The starting design is a 66-residue helical minibinder, modelled with its first two helices lying against a Zona occludens toxin N-terminal domain-containing protein from Sphingobacterium.

Target sequence: MKRILIIGPMGSGKTRKIKEMMSGEKNVKYMDPRLPIYYVVKKTNPKWVVLDDMDLKWLEHHMMHVNRFPRINMLFAYQGTLKELPSWVRFWDWDKIIDMSNGMTYEKDIIGEGKTESNTTF

Starting sequence: MTAEEAVEMVVEEYEYIPDELRKEFLEALLEEVDNPEVKEIIRKALNDDERIENIPDDLVEWAESQ

This is the structural model for those sequences.
């Protein structure tokens, strides 16, 4: 089960990046982020749910409910910058954070195995 | 989205949606549902703060009258 965050300002290429990432995946559902994830999961039982074009309050809402869907991979796109994110969002247990504004990718550190060689800038 | 799906979504999920997000949720639901009577119930709720709190009951009442 994957939890991926893509961040960047309007026009940074987030939607194009999402399409590229999902191009090899099957059973991907794009949904309006203003609707509960439960509805899409119940209706279609997808492998991936994509929530594009979210503001912070909807992002936080969905993050609080992701544990209801332990078998579903989720890709969240937030329109904004990394510095705008509160600590609990920025340091949440994301598998990957992709920052389109500076081209950085931050991957989850594995406890007891050390840190990745990629940057962990926060 | 059918009327039945919209009513079920509200009944099952509305309590988990914080007050500050409820208008945006209802706006999205209004865009998605195809039933004109359900749309009118949602539209009235968007124009009346007391109705926003009661929309699950209003939709159940409508569904029971069908």

The binder's N-terminus and helix 1 meet target P36, Y38, Y39 and H65, and glutamates on that helix form salt bridges with target K42, K43 and R68. Helix 2 covers the target loop around R34 and L35, along with the helical residues K57, W58 and H61. All structures and outcomes here are computed, not measured, so real binding may differ.

## D19P

Problem: Binder D19, in helix 2, makes no lasting contact with the target. Does the D19P variant gain or lose affinity?

Solution: Neither; predicted affinity is conserved. Proline also stays clear of the target, and its rigid ring is probably tolerated because it falls at the start of the helix. The starting sequence remains the working design.

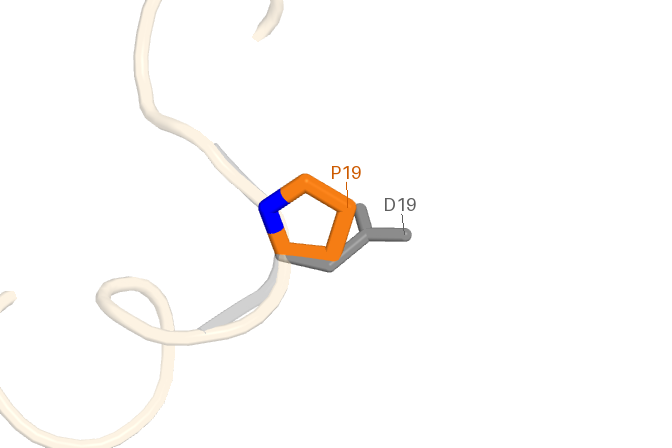
D19P, with the old side chain gray and the new one orange; target residues, blue in close-ups, are too distant to appear here. Here and below, any dashes link polar atoms that lie close in one sampled model; only those that persist from model to model count as bonds in the text.

## E27Q

Problem: Binder E27, in helix 2, only grazes target R34. What would you expect from E27Q?

Solution: Expect roughly unchanged binding. Glutamine brushes R34 just as lightly, which suggests that the negative charge contributes little here. The mutation is not kept.

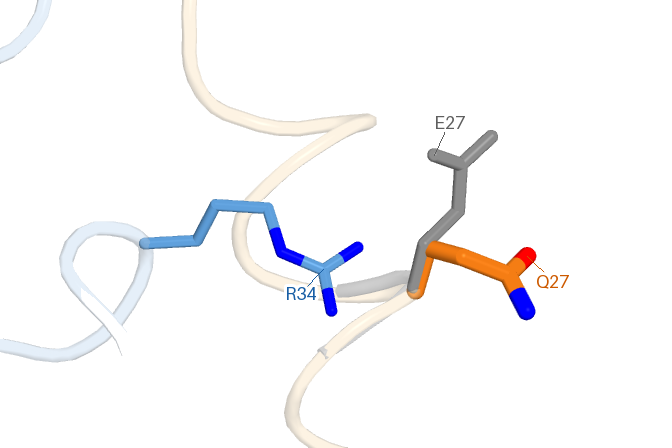
E27Q beside target R34.

## L21Y

Problem: Binder L21, in helix 2, nestles against target K57, W58 and H61. Any binding penalty from L21Y?

Solution: Yes, a large predicted penalty. The variant cannot be placed on the target with confidence, so its contacts are unknown. Tyrosine may be too bulky for the site, and leucine stays.

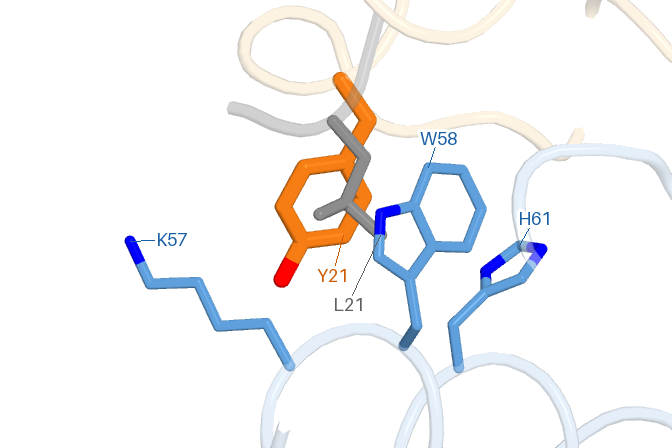
L21Y with target K57, W58 and H61.

## E13Y

Problem: Binder E13, in helix 1, rests on target P36 and Y38 and forms a salt bridge with R68. In which direction does E13Y push binding?

Solution: Sharply downward, in the prediction. No reliable bound arrangement emerges. A neutral ring cannot replace the charge pairing with R68, which is one plausible cause. Glutamate stays.

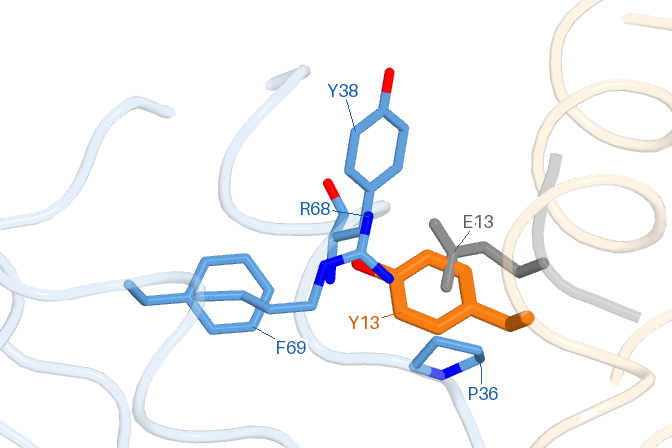
E13Y with target P36, Y38, R68 and F69.

## L46I

Problem: Binder L46, in helix 3, has no stable partner on the target. Does L46I help, hurt or make no difference?

Solution: It is predicted to be neutral. Isoleucine is likewise off the interface, where one hydrophobic side chain apparently serves as well as the other. The working design is unchanged.

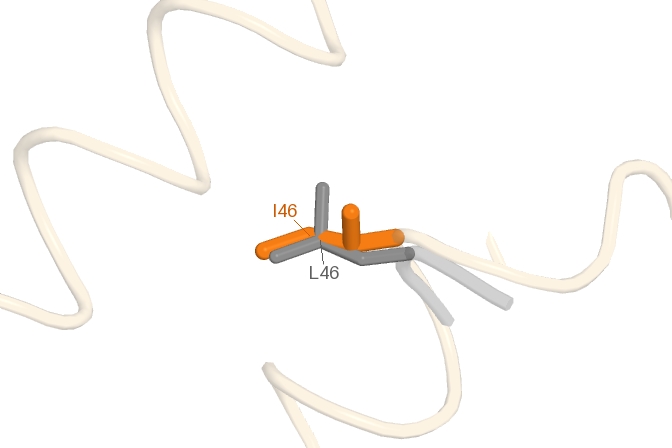
L46I, with no target residue near enough to draw.

## E5R

Problem: Binder E5, in helix 1, lies against target Y39, hydrogen-bonds to it and forms a salt bridge with K43. Does E5R gain or lose affinity?

Solution: It loses predicted affinity and is set aside. Arginine hydrogen-bonds to Y39 and touches both Y39 and K43, while binder E12 gains a salt bridge to target K42. These contacts seem not to repay the loss of the charge pair with K43.

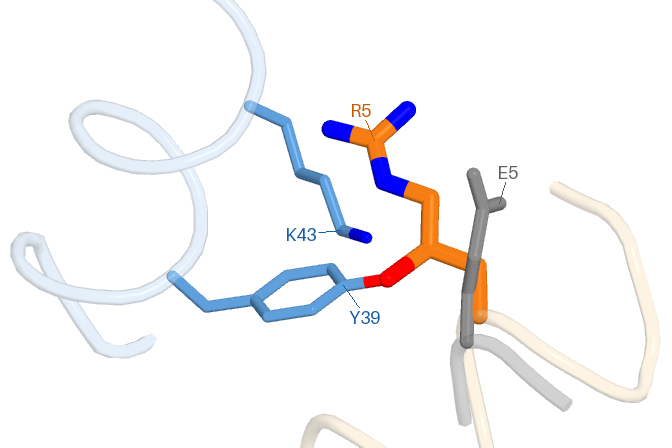
E5R with target Y39 and K43.

## I55F

Problem: Binder I55, in helix 4, makes no consistent contact with the target. What would you expect from I55F?

Solution: Expect stronger binding, probably. Phenylalanine makes no consistent contact either, so the interface does not explain the gain; better packing within the binder is only a guess. I55F joins the working design.

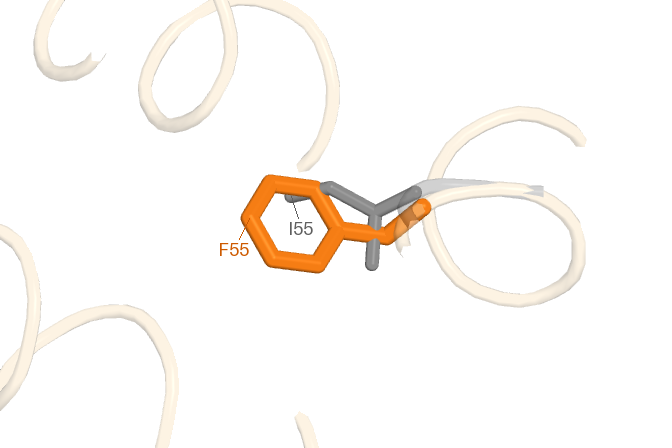
I55F, with no target residue close enough to show.

## I17V

Problem: Binder I17, in the loop between helices 1 and 2, lightly brushes target P36, W58 and H61. Any binding penalty from I17V?

Solution: Yes, a predicted penalty. Valine, one carbon smaller, retains only a faint contact with H61. Isoleucine may fill a small gap or support the loop, and it is retained.

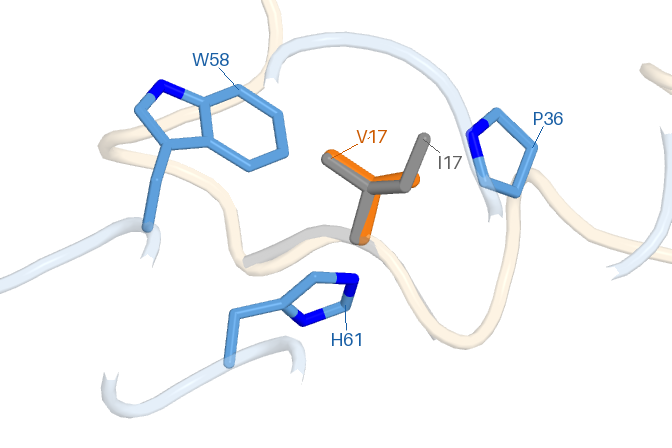
I17V with target P36, W58 and H61.

## E32H

Problem: Binder E32, in helix 2, leans on target L35 in the working design. In which direction does E32H push binding?

Solution: Upward, as modelled. Histidine keeps the L35 contact, settles against target D32 and hydrogen-bonds to it. The likely benefit is that a hydrogen-bond donor replaces a negative charge near an acidic target residue. The working design now carries I55F and E32H.

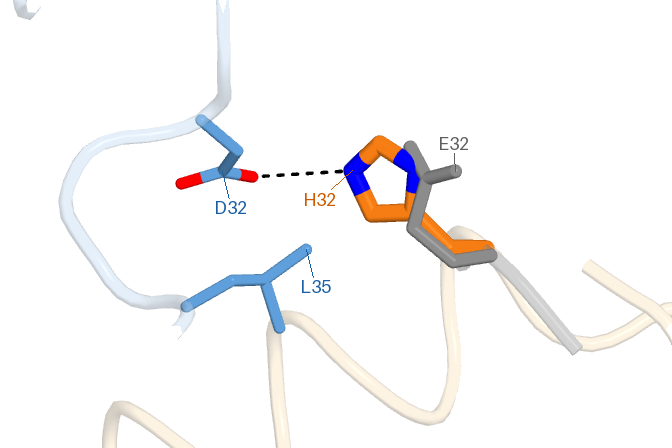
E32H with target D32 and L35.

## E12V

Problem: Binder E12, in helix 1, sits against target Y38. How does E12V rate: helpful, harmful or neutral?

Solution: Neutral, by prediction. Valine also meets Y38, suggesting that this contact needs some carbon surface but no charge. The mutation is not carried forward.

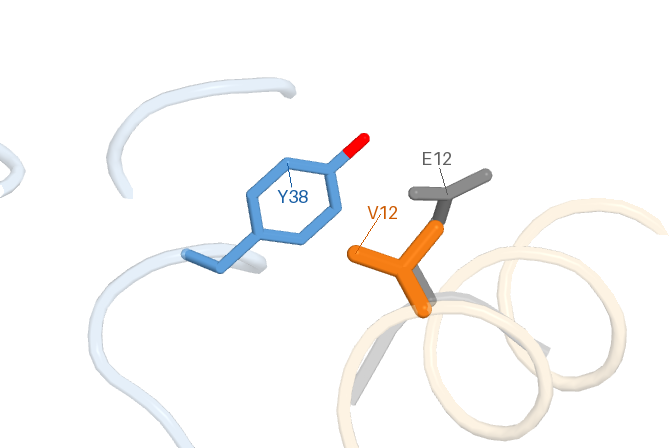
E12V beside target Y38.

## P36E

Problem: The binder's own P36, in helix 3, has no persistent target contact. Does P36E gain or lose affinity?

Solution: Neither; computed affinity holds level. Glutamate finds no partner on the target, which probably explains why the added charge matters little. Proline stays.

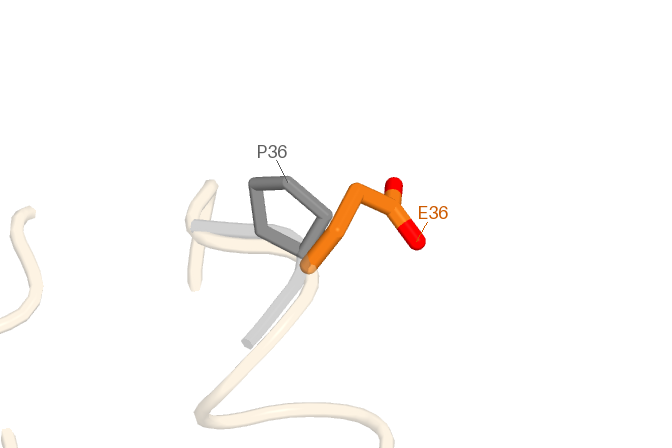
Binder P36E, with no target residue within drawing range.

## E5I

Problem: In the working design, binder E5 touches target Y39 and K43 and pairs with the lysine's charge. What would you expect from E5I?

Solution: Expect weaker binding, most likely. Isoleucine holds on to Y39 but loses K43, and binder Y16 loses a contact that it makes with target R68 in the working design. Hydrophobic contact seems a poor substitute for the salt bridge, so E5 remains.

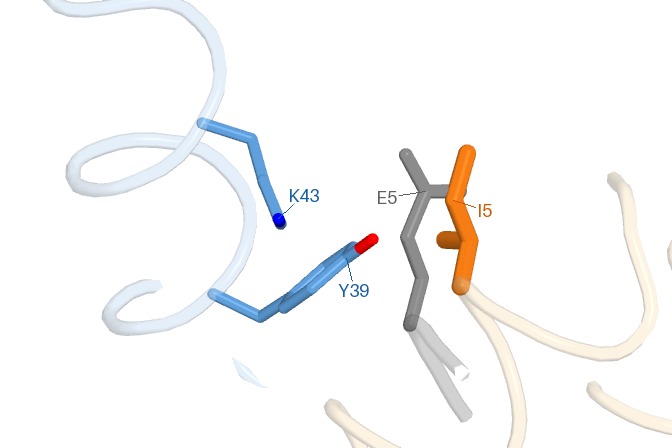
E5I with target Y39 and K43.

## L21W

Problem: Binder L21 still sits against target K57, W58 and H61. Any binding penalty from L21W?

Solution: Yes, a heavy one is predicted. Tryptophan reaches K57 and W58 but gives up H61. Its broad, rigid rings probably fit this site less well than compact leucine, and the mutation is dropped.

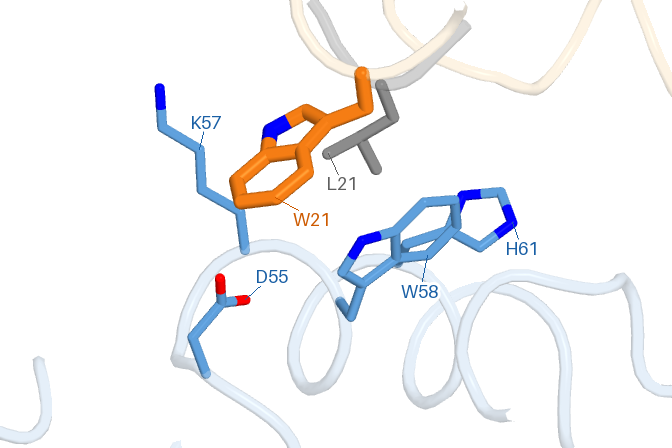
L21W with target D55, K57, W58 and H61.

## L21Y in a new background

Problem: With I55F and E32H in place, binder L21 contacts the same target trio of K57, W58 and H61. In which direction does L21Y push binding now?

Solution: Steeply downward again, in the prediction. This time tyrosine is modelled touching all three residues and hydrogen-bonding to the K57 backbone, but binder Y16 loses target R68. Making room for the ring may disturb the surrounding fit by more than a hydrogen bond can offset. Leucine stays.

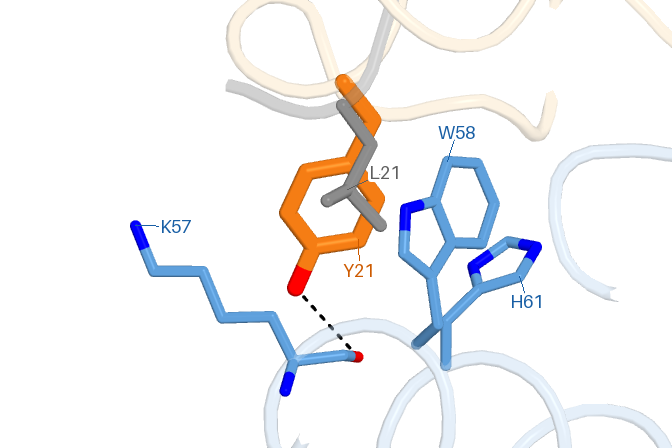
L21Y alongside target K57, W58 and H61.

## E5S

Problem: Binder E5 lies against target Y39 and K43, with a salt bridge to the latter. Does E5S help, hurt or make no difference?

Solution: It hurts predicted binding and is not kept. Serine touches only Y39, although binder E12 picks up a salt bridge with target K42. Basic, hydrophobic and small polar replacements all forfeit the bridge to K43, making that the likeliest common cause.

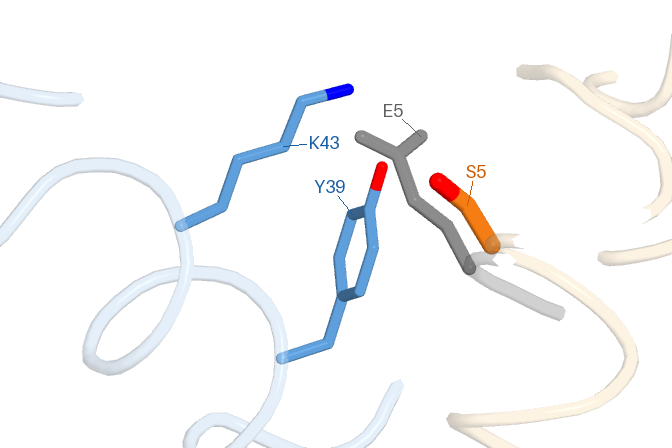
E5S with target Y39 and K43.

## A28L

Problem: Binder A28, in helix 2, tucks against target R34 and L35. Does A28L gain or lose affinity?

Solution: It loses a great deal of predicted affinity. The modelled complex is too uncertain for contacts to be read. Alanine probably lets the helix approach the target loop more closely than leucine can, and it remains in place.

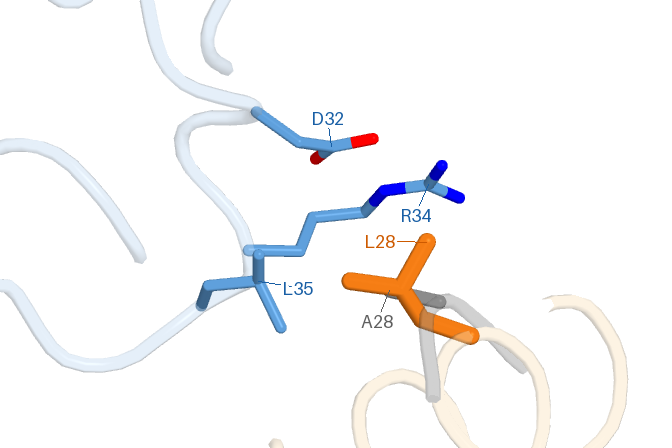
A28L with target D32, R34 and L35.

## L29Y

Problem: Binder L29, in helix 2, makes only glancing contact with target L35. What would you expect from L29Y?

Solution: Expect much weaker binding. Tyrosine also just skims L35, so the local contact does not explain the drop. Binder E5 no longer rests on target Y39, hinting that the larger ring may shift the binder's helices. The variant is discarded.

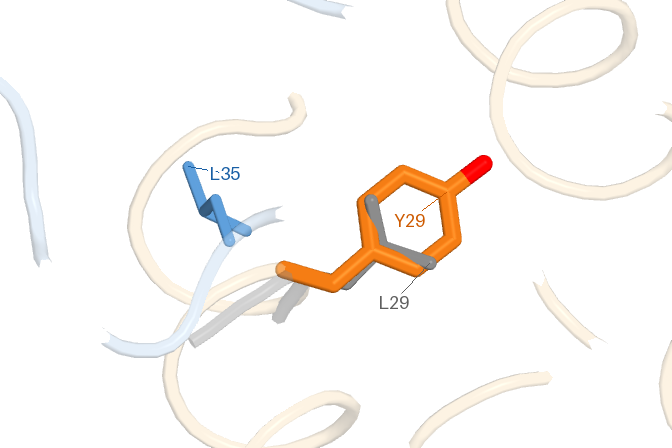
L29Y beside target L35.

## M1F

Problem: Binder M1, just ahead of helix 1, lies on target Y39. Any binding penalty from M1F?

Solution: Yes, a large computed penalty, so methionine stays. Phenylalanine touches target L35 as well as Y39, and binder P18 meets target H61, but binder Y16 parts from target R68. The stiff ring may tilt the binder into a poorer fit despite the new contacts.

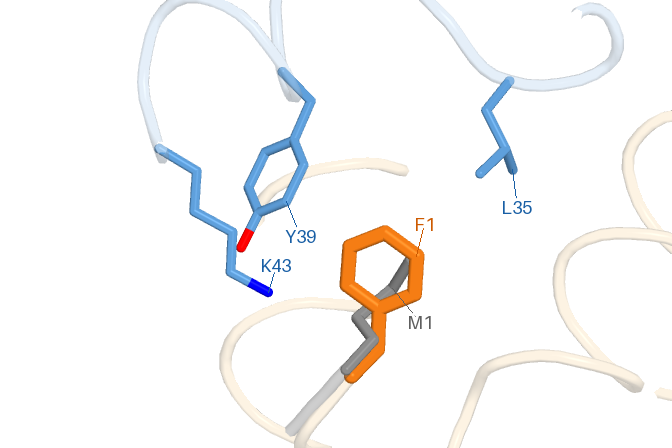
M1F with target L35, Y39 and K43.

## E13F

Problem: Binder E13 contacts target P36 and Y38 and pairs with the charge of R68. In which direction does E13F push binding?

Solution: Far downward, as modelled. Phenylalanine keeps P36 and Y38 but has no salt bridge. Binder E12 loses target Y38 and binder Y16 loses target H65 and R68, while binder E24 gains target R34. As with tyrosine, lost charge and added bulk could both contribute. E13 is retained.

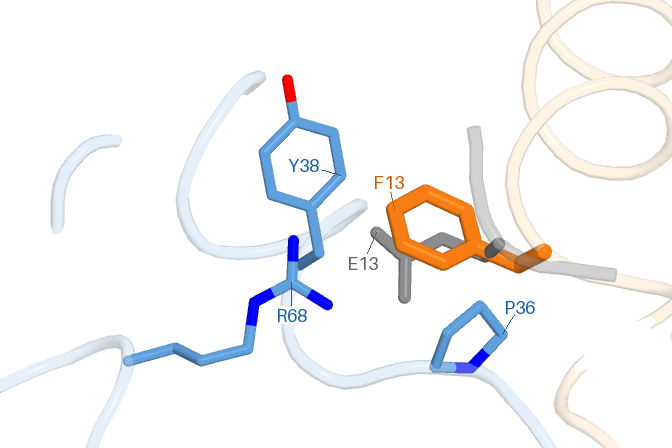
E13F with target P36, Y38 and R68.

## What the target favors

The best design overall carries E32H and I55F. It is predicted to bind far better than the starting design, and its interface is modelled with confidence.

Final sequence: MTAEEAVEMVVEEYEYIPDELRKEFLEALLEHVDNPEVKEIIRKALNDDERIENFPDDLVEWAESQ

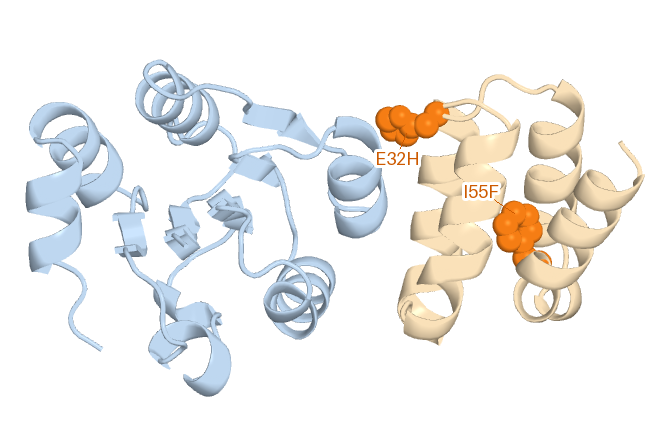
The final complex, with the target pale blue, the binder pale orange and the side chains changed by E32H and I55F as orange spheres.

Along binder helix 1, the predictions favor acidic side chains facing the target's basic ones, especially E5 opposite target K43 and E13 opposite target R68. Binder E8 pairs similarly with target K42, though no variant tests it. Position 12 accepts either glutamate or valine against target Y38. On either side of this helix, flexible M1 is preferred to phenylalanine, and I17 to the smaller valine.

Along helix 2, they favor a leucine at 21 against target K57, W58 and H61, a small alanine at 28 against target R34 and L35, and a hydrogen-bonding histidine at 32 beside target D32. Binder M9, Y16, E24, F25 and E31 also line the interface but are untested. Away from it, phenylalanine is favored at binder position 55 for reasons the contacts leave open.

The predictions argue against removing the acids at binder positions 5 and 13, enlarging position 28, or placing aromatic rings at 1, 13, 21 or 29. On this surface, matched charges and a close fit appear to count for more than extra bulk.